Mutational analysis of a minibinder against a Bacillota HTH crp-type protein

The target was an HTH crp-type domain-containing protein from Bacillota, possibly a single domain of it.

Target sequence: MHNYLETLPFWKELTDDQKQLLSTHIIERSFQKGDILNHGSQECTGLEMMVKGQARIFMMSPQGNEITLYRLLEQDVCVLSAACMIHSLTFTVSMEFETDAVILLIPKQILQIVSLQNCRVKDFTMELVADRFSSVMNTMHDVMFSSNEHRLAQALLTQMQLQEATSLQLTHDTLAHELGTAREVVSRLLKQFQRDGLLQQSRGCITILDEQRLSRL

Starting binder sequence: MTEKEKKLAKLKEQGAEAMKKAAEVREQRARMIRKGDTSSKAYKKLRELAAKLLHTFAKLIDEKIKLEQ

Co-folded model of the target and the binder:
Amino acid sequence: MHNYLETLPFWKELTDDQKQLLSTHIIERSFQKGDILNHGSQECTGLEMMVKGQARIFMMSPQGNEITLYRLLEQDVCVLSAACMIHSLTFTVSMEFETDAVILLIPKQILQIVSLQNCRVKDFTMELVADRFSSVMNTMHDVMFSSNEHRLAQALLTQMQLQEATSLQLTHDTLAHELGTAREVVSRLLKQFQRDGLLQQSRGCITILDEQRLSRL
Amino acid sequence: MTEKEKKLAKLKEQGAEAMKKAAEVREQRARMIRKGDTSSKAYKKLRELAAKLLHTFAKLIDEKIKLEQ
Repeated sequence: MHNYLETLPFWKELTDDQKQLLSTHIIERSFQKGDILNHGSQECTGLEMMVKGQARIFMMSPQGNEITLYRLLEQDVCVLSAACMIHSLTFTVSMEFETDAVILLIPKQILQIVSLQNCRVKDFTMELVADRFSSVMNTMHDVMFSSNEHRLAQALLTQMQLQEATSLQLTHDTLAHELGTAREVVSRLLKQFQRDGLLQQSRGCITILDEQRLSRL
Repeated sequence: MTEKEKKLAKLKEQGAEAMKKAAEVREQRARMIRKGDTSSKAYKKLRELAAKLLHTFAKLIDEKIKLEQ
């Protein structure tokens, strides 16, 4: 737990008192695959570090469509709360754990104290928030303007990297959330890709047959 | 041009306008970060604008899904 704090880019620039303050107030939380945290519009919790595992960040549209925004991978640091990024009562930004996971939380109040005492911490936190907003806007751009064929190919390639496999454990719903489209659109495109020899489908599994052609879509 | 094609083109136009506004919000947030001004009323207003833009995109995506079904 303490060793993971030392991976923070600003750790070396903290005073001993600031290091002690962080070390004594961090909170470790464990989660199981499939757990969902709904970070409502009302509370920013602080700085979160993914120690082990993987999570996806998503939002719900007014009509109930899920849209995957980005993922947190091992050793990612995130200021992740709907309240920190989004100040609206009409929708939530949620975290779904895609594996068993462990996160470390620096509570907001502690982060604020250290940020007032150390400009490097303040700068890092603000840059992180700005980077997340840019990530979300890039996702929205791709959903609106890239073809669904291109987006499906990229989603499959991403899953190959995440699962470190060519036989992927995926559902059509998960892919629909990635593409920001209907499940029926994904199902049609997967049949097309299968006919073209790019992949093969079986129950709950998609096996990639031609990664090179997928990368060119 | 079909009605579906007209509706999709209009959605993409609305998406492009929302992206332009998002770029402005991003730039204003970057300037405020350089100044160290993240607790002011102006910064809070930028967070509210970001939330409204995400809501706008979510609505546009809902309409796009209807057209694609």

All structures and binding outcomes described here were predicted computationally, and none was measured.

The first variant of the binder was A16Y+I65M. Ala16, in helix 1, had grazed target Phe145, while Ile65, in helix 2, had packed against target Asn65, Gly180, Thr181 and Ala182. With both mutations in place, predicted binding was weaker than for the starting design, which remained the parent. Tyr16 settled against Phe145, but Met65 lost Ala182, suggesting that the flexible methionine fitted this site less well.

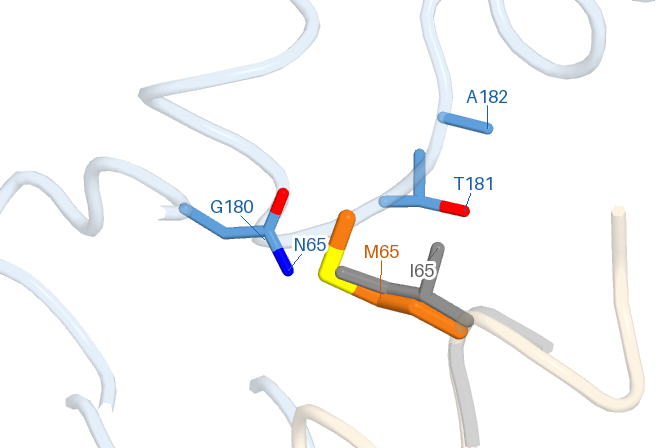
I65M beside target Asn65, Gly180, Thr181 and Ala182, with the old side chain in gray, the new one in orange and target residues in blue. The close-ups each come from a single predicted structure, whose polar contacts are dashed; the text goes by what most predictions agree on, which may be fewer bonds.

A51P+D62F altered helix 2, where Ala51 had rested on target His87 and Asp62 had hydrogen-bonded to target Ser61, Asn65 and the Gln63 backbone. The pair likely made the binder neither tighter nor looser, and was not kept. Pro51 met target Met85, and Phe62 lay across target Met59 to Ser61, Asn65, Ile67 and Phe91. This broad packing may have offset the lost hydrogen bonds.

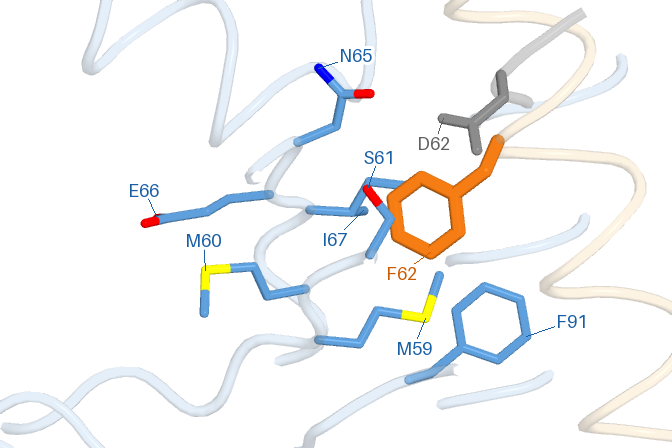
D62F with target Met59, Met60, Ser61, Asn65, Ile67 and Phe91.

V25F+E68A replaced Val25, which had no stable target contact, and Glu68, which hydrogen-bonded to target Asn148 and Thr181 from the end of helix 2. It was predicted to weaken binding and was discarded. Phe25 reached target Ala130, Phe133 and Met137, whereas Ala68 only brushed target Ala182 and Val185. The binder also shifted, so either the added bulk or the missing hydrogen bonds could have been responsible.

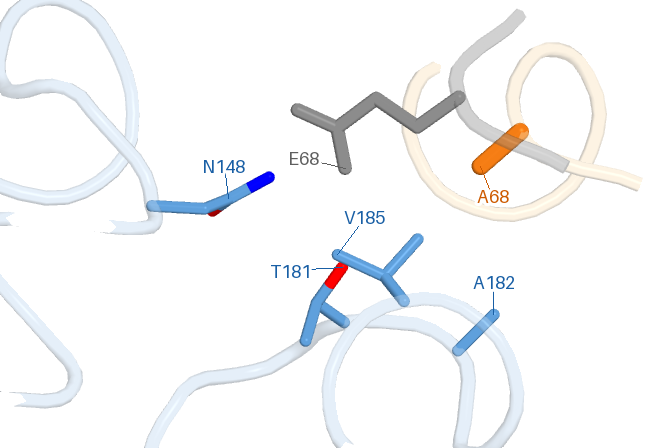
E68A with target Asn148, Thr181, Ala182 and Val185.

In R29M+L54Q, the helix 1 arginine had skimmed target Val129 and Phe133, and the helix 2 leucine had packed against target Ile86, Val136 and Met137. With these mutations, modelled binding was stronger, and the variant became the parent. Met29 remained marginal, while Gln54 lay against target Met59 and Val136 and hydrogen-bonded to the backbone of target Thr92. Glutamine plausibly suited this site by combining packing with a polar anchor, although neither mutation was tested alone.

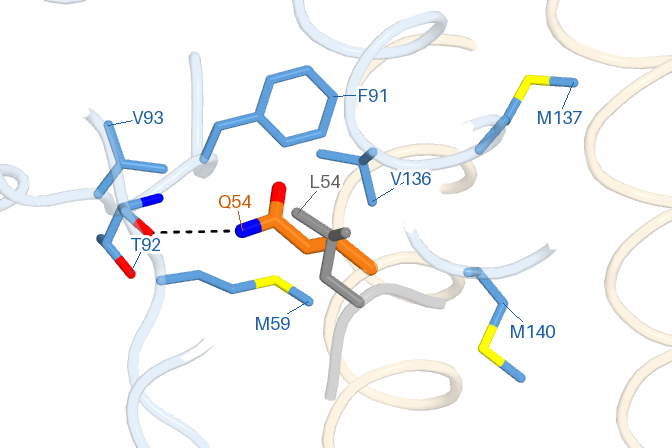
L54Q with target Met59, Phe91, Thr92, Val136 and Met137.

K44Q+E68L changed Lys44, a helix 2 residue without a persistent target contact, and the Glu68 that bonded to target Asn148 and Thr181. It likely left affinity close to that of the parent, which was retained. Gln44 made no lasting contact, and Leu68 only grazed Asn148, Thr181 and target Val185. The glutamate's hydrogen bonds therefore appeared dispensable in this combination.

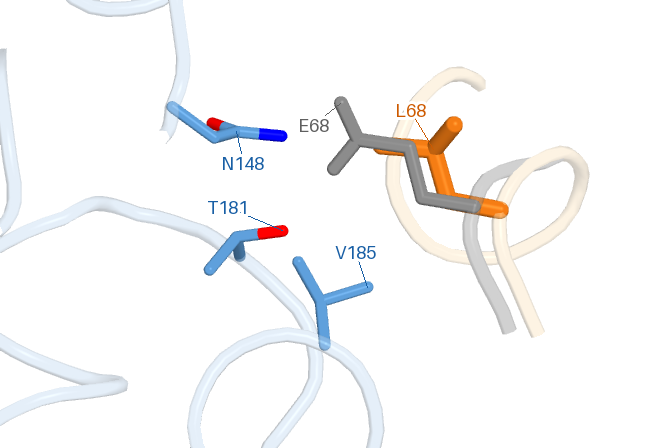
E68L with target Asn148, Thr181 and Val185.

R26E+K64L replaced two basic residues. Arg26, in helix 1, had formed a salt bridge with target Asp131, hydrogen-bonded to Ser134 and the Ala130 backbone, and packed against Phe133 and Met137. Lys64 had contacted target Met144 and bonded to the Val143 backbone. Computed binding weakened, and the variant was dropped. Glu26 kept only Phe133 and Ser134, and Leu64 made no more than glancing contacts. Placing a negative charge near Asp131 and losing the lysine's hydrogen bond could both have contributed.

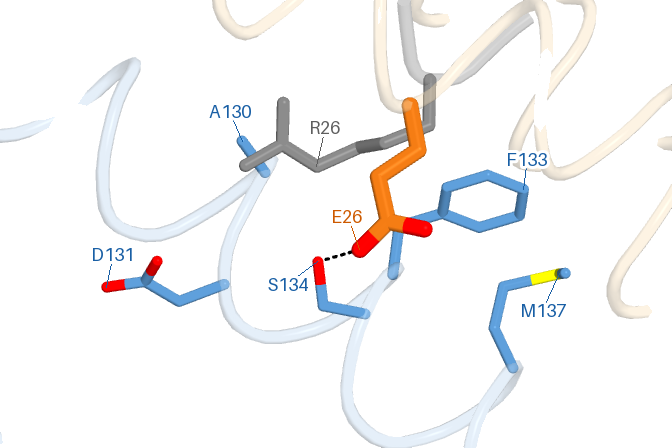
R26E with target Ala130, Asp131, Phe133, Ser134 and Met137.

For A51S+I65V, the parent's Ala51 sat against target Thr90 and Phe91, and Ile65 against target Asn65 and the Gly180 to Ala182 loop. With this pair in place, predicted binding was far weaker, and the parent stood. Ser51 retained only a slight contact with Thr90, and Val65 no longer reached Gly180. A polar hydroxyl beside Phe91 and a shorter side chain at 65 may each have impaired packing, though these modest changes hardly explained so large a loss.

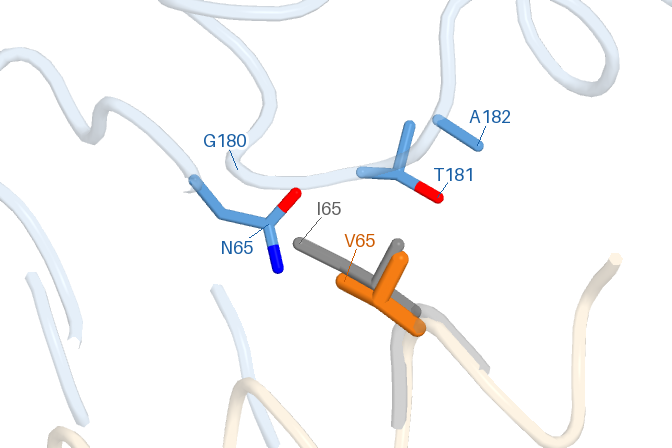
I65V with target Asn65, Gly180, Thr181 and Ala182.

F57W+A58S enlarged adjacent helix 2 residues, of which Phe57 had covered target Val136, Met137 and Met140, and Ala58 had touched target Ser61. It likely produced a looser binder and was set aside. Ser58 stayed on Ser61, but Trp57 kept only Met140 and moved toward target Met59, Ile67, Val143 and Met144. The binder shifted as a whole, perhaps because the larger ring did not fit the original site.

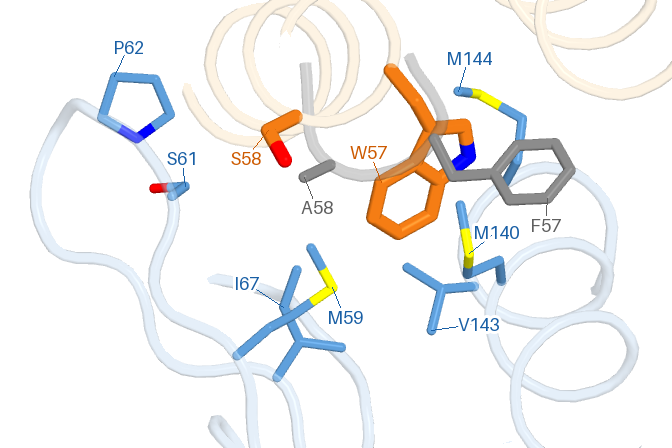
F57W+A58S with target Met59, Ser61, Ile67, Met140, Val143 and Met144.

M29F+E68I replaced Met29, loosely adjacent to target Val129 and Phe133, and Glu68, the partner of target Asn148 and Thr181. The mutations were predicted to weaken binding and were not adopted. Phe29 packed against Val129 and target Ala130, while Ile68 formed no hydrogen bonds and binder Arg26 lost Phe133. Since leucine had been tolerated at 68, the cause may have been isoleucine's branching or disturbance by the new ring.

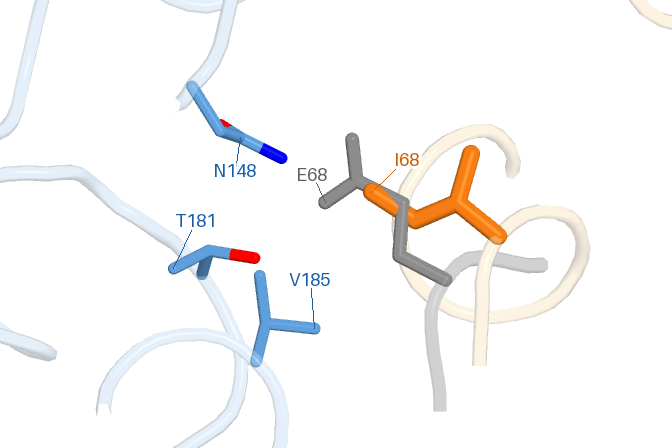
E68I with target Asn148, Thr181 and Val185.

In K12M+I61A, Lys12 of helix 1 had lain on target Phe145, and Ile61 of helix 2 on target Ile67, Met140 and Val143. With both replaced, modelled binding was about the same, and the parent was kept. Met12 preserved the Phe145 contact, but Ala61 scarcely reached Ile67 and Met140. The contacts did not explain why this lost packing cost so little.

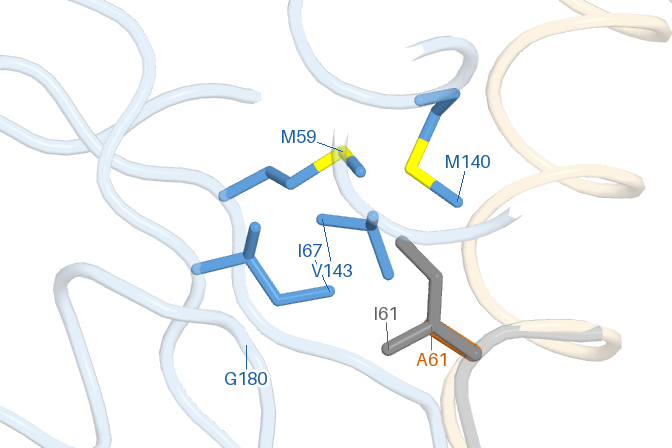
I61A with target Ile67, Met140 and Val143.

E48V+F57L exchanged Glu48, which brushed target Thr90 from helix 2, and Phe57, which spanned target Val136, Met137 and Met140. This likely loosened binding, and the variant was rejected. Val48 grazed target Ser88, and Leu57 held both methionines but lost Val136. Leucine may have filled this hydrophobic site less completely, although an effect of Val48 could not be excluded.

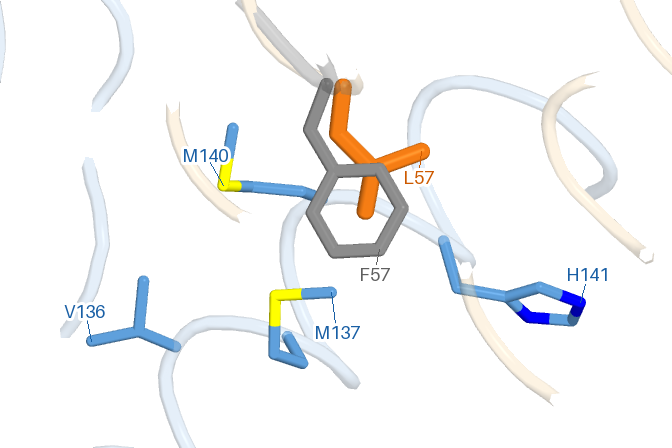
F57L with target Val136, Met137 and Met140.

R47L+D62V removed two helix 2 charges: Arg47, which lay against target Val129, and Asp62, which bonded to target Ser61, Gln63 and Asn65. It made no clear difference to predicted binding and was not carried forward. The binder moved, leaving Leu47 only lightly against target Met85 and Val129, and Val62 on target Phe91. As with phenylalanine at 62, nonpolar contact may have substituted for hydrogen bonding.

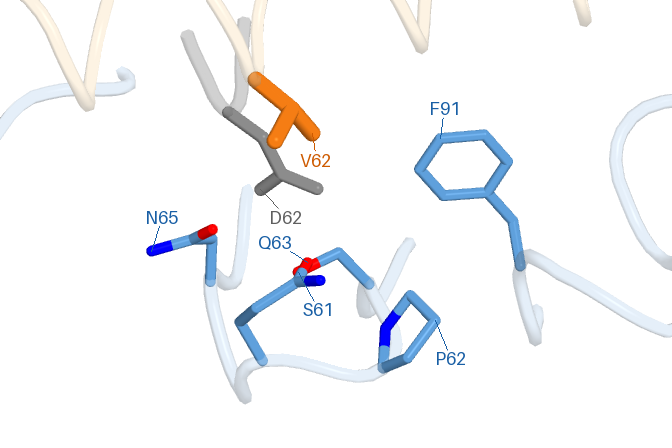
D62V with target Ser61, Gln63, Asn65 and Phe91.

V25A+I65M changed Val25, which in this parent touched target Phe133, and Ile65, set between target Asn65 and the Gly180 to Ala182 loop. With these mutations, computed binding was weaker, so the parent remained. Ala25 still reached Phe133, while Met65 again lost Ala182. A second decline with a different partner mutation strengthened the inference that methionine suited position 65 poorly.

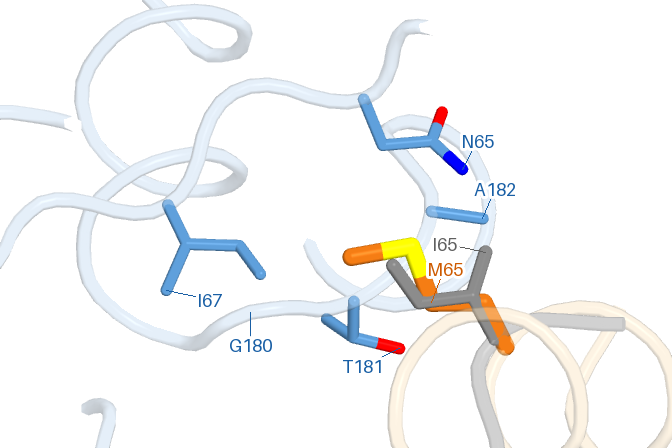
I65M with target Asn65, Gly180, Thr181 and Ala182.

K20E+R47L replaced Lys20, a helix 1 residue with no regular target contact, and Arg47, which rested on target Val129. The pair likely made a tighter binder, which became the new parent. Glu20 stayed clear of the target, while Leu47 packed against target Ile86 and Leu89, a good chemical match for leucine. That packing, absent from R47L+D62V, was a plausible source of the gain, though the charge reversal at 20 may also have helped.

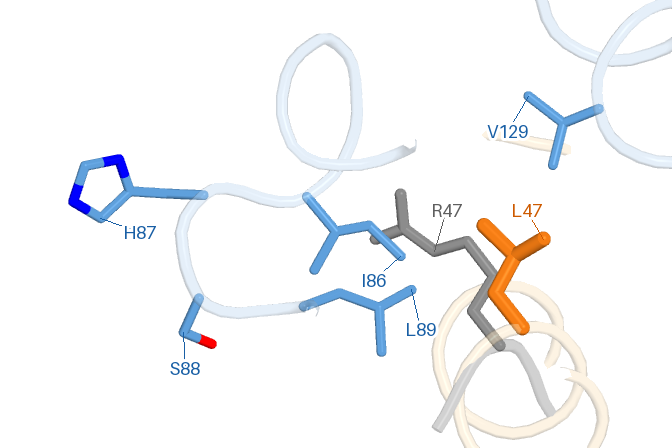
R47L with target Ile86, Leu89 and Val129.

In F57M+K59E, Phe57 had contacted target Val136, Met137 and Met140, and Lys59, also in helix 2, had leaned on target Pro62. Predicted binding was essentially unchanged, and neither mutation was kept. Glu59 drew back from Pro62, while Met57 held both methionines and exchanged Val136 for target His141. Methionine's reach and flexibility may have let it adapt where leucine and tryptophan apparently did not.

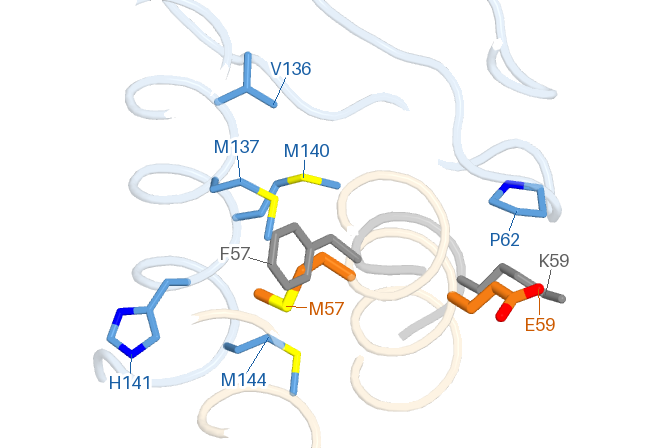
F57M+K59E with target Pro62, Val136, Met137, Met140 and His141.

A23T+I65F altered Ala23, which skimmed target Met137 from helix 1, and Ile65, which packed against target Asn65 and Gly180 to Ala182. With both in place, modelled binding resembled that of the parent, which was retained. Thr23 remained peripheral, and Phe65 kept every contact except Gly180. Valine had lost the same contact, so that loss alone was unlikely to explain the steep decline of A51S+I65V.

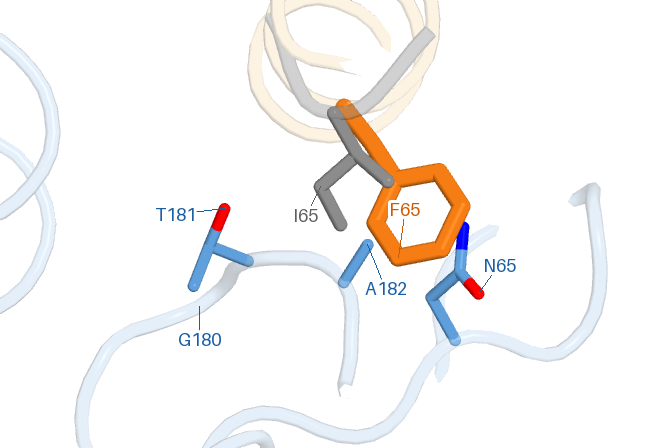
I65F with target Asn65, Gly180, Thr181 and Ala182.

I33T+K44A replaced Ile33, which met target Glu127 from helix 1, and Lys44, which now touched target Ile86. It likely left the binder neither tighter nor looser, and was not adopted. Thr33 added a hydrogen bond to Glu127, and Ala44 still reached Ile86. The new bond may simply have replaced one the hydroxyl would otherwise make with water.

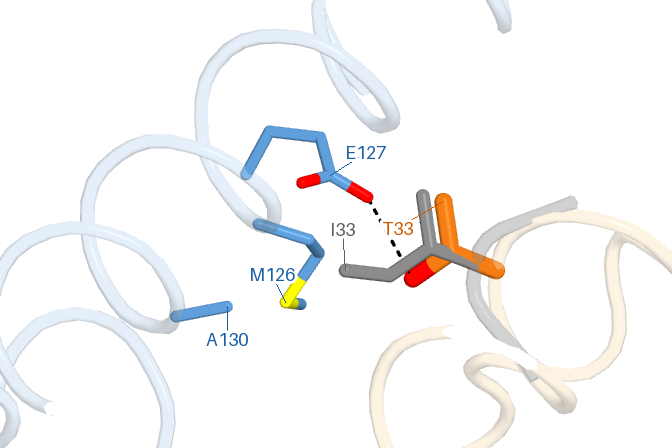
I33T with target Met126, Glu127 and Ala130.

The best design overall was therefore K20E+R29M+R47L+L54Q, which had a confidently modelled interface and was predicted to bind more strongly than the starting design.

Final binder sequence: MTEKEKKLAKLKEQGAEAMEKAAEVREQMARMIRKGDTSSKAYKKLLELAAKLQHTFAKLIDEKIKLEQ

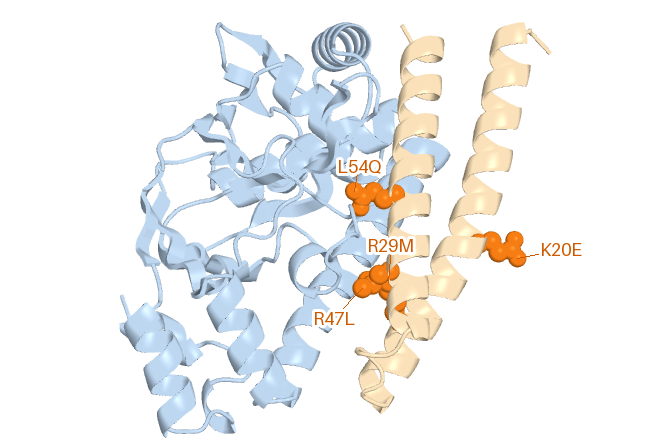
The final complex, with the target in pale blue, the binder in pale orange and side chains that differ from the starting design as orange spheres.

Taken together, the predictions favored a binder that covered the hydrophobic helical face formed by target Phe133, Val136, Met137 and Met140, with polar anchors alongside it. Because mutations were made in pairs, the preferences at individual positions remained inferences. On binder helix 2, they favored leucine at 47 against target Ile86 and Leu89, alanine at 51 beside target Phe91, and glutamine at 54 bonding to the target Thr92 backbone. Phenylalanine or methionine suited position 57 on the hydrophobic face, and isoleucine or phenylalanine suited position 65 at the target loop around Thr181. Binder Arg26, paired with target Asp131, and binder Lys64, bonded to the target Val143 backbone, appeared worth preserving.

Binder positions 12, 33, 44, 59, 61 and 62 tolerated substitution, and position 68 accepted leucine in place of glutamate, though not evidently alanine or isoleucine. The predictions argued against reversing the charge at 26, placing tryptophan or leucine at 57, using methionine at 65 and, most strongly, combining serine at 51 with valine at 65. Added aromatic bulk at 16, 25 or 29 made new contacts, but each time in a variant expected to bind more weakly.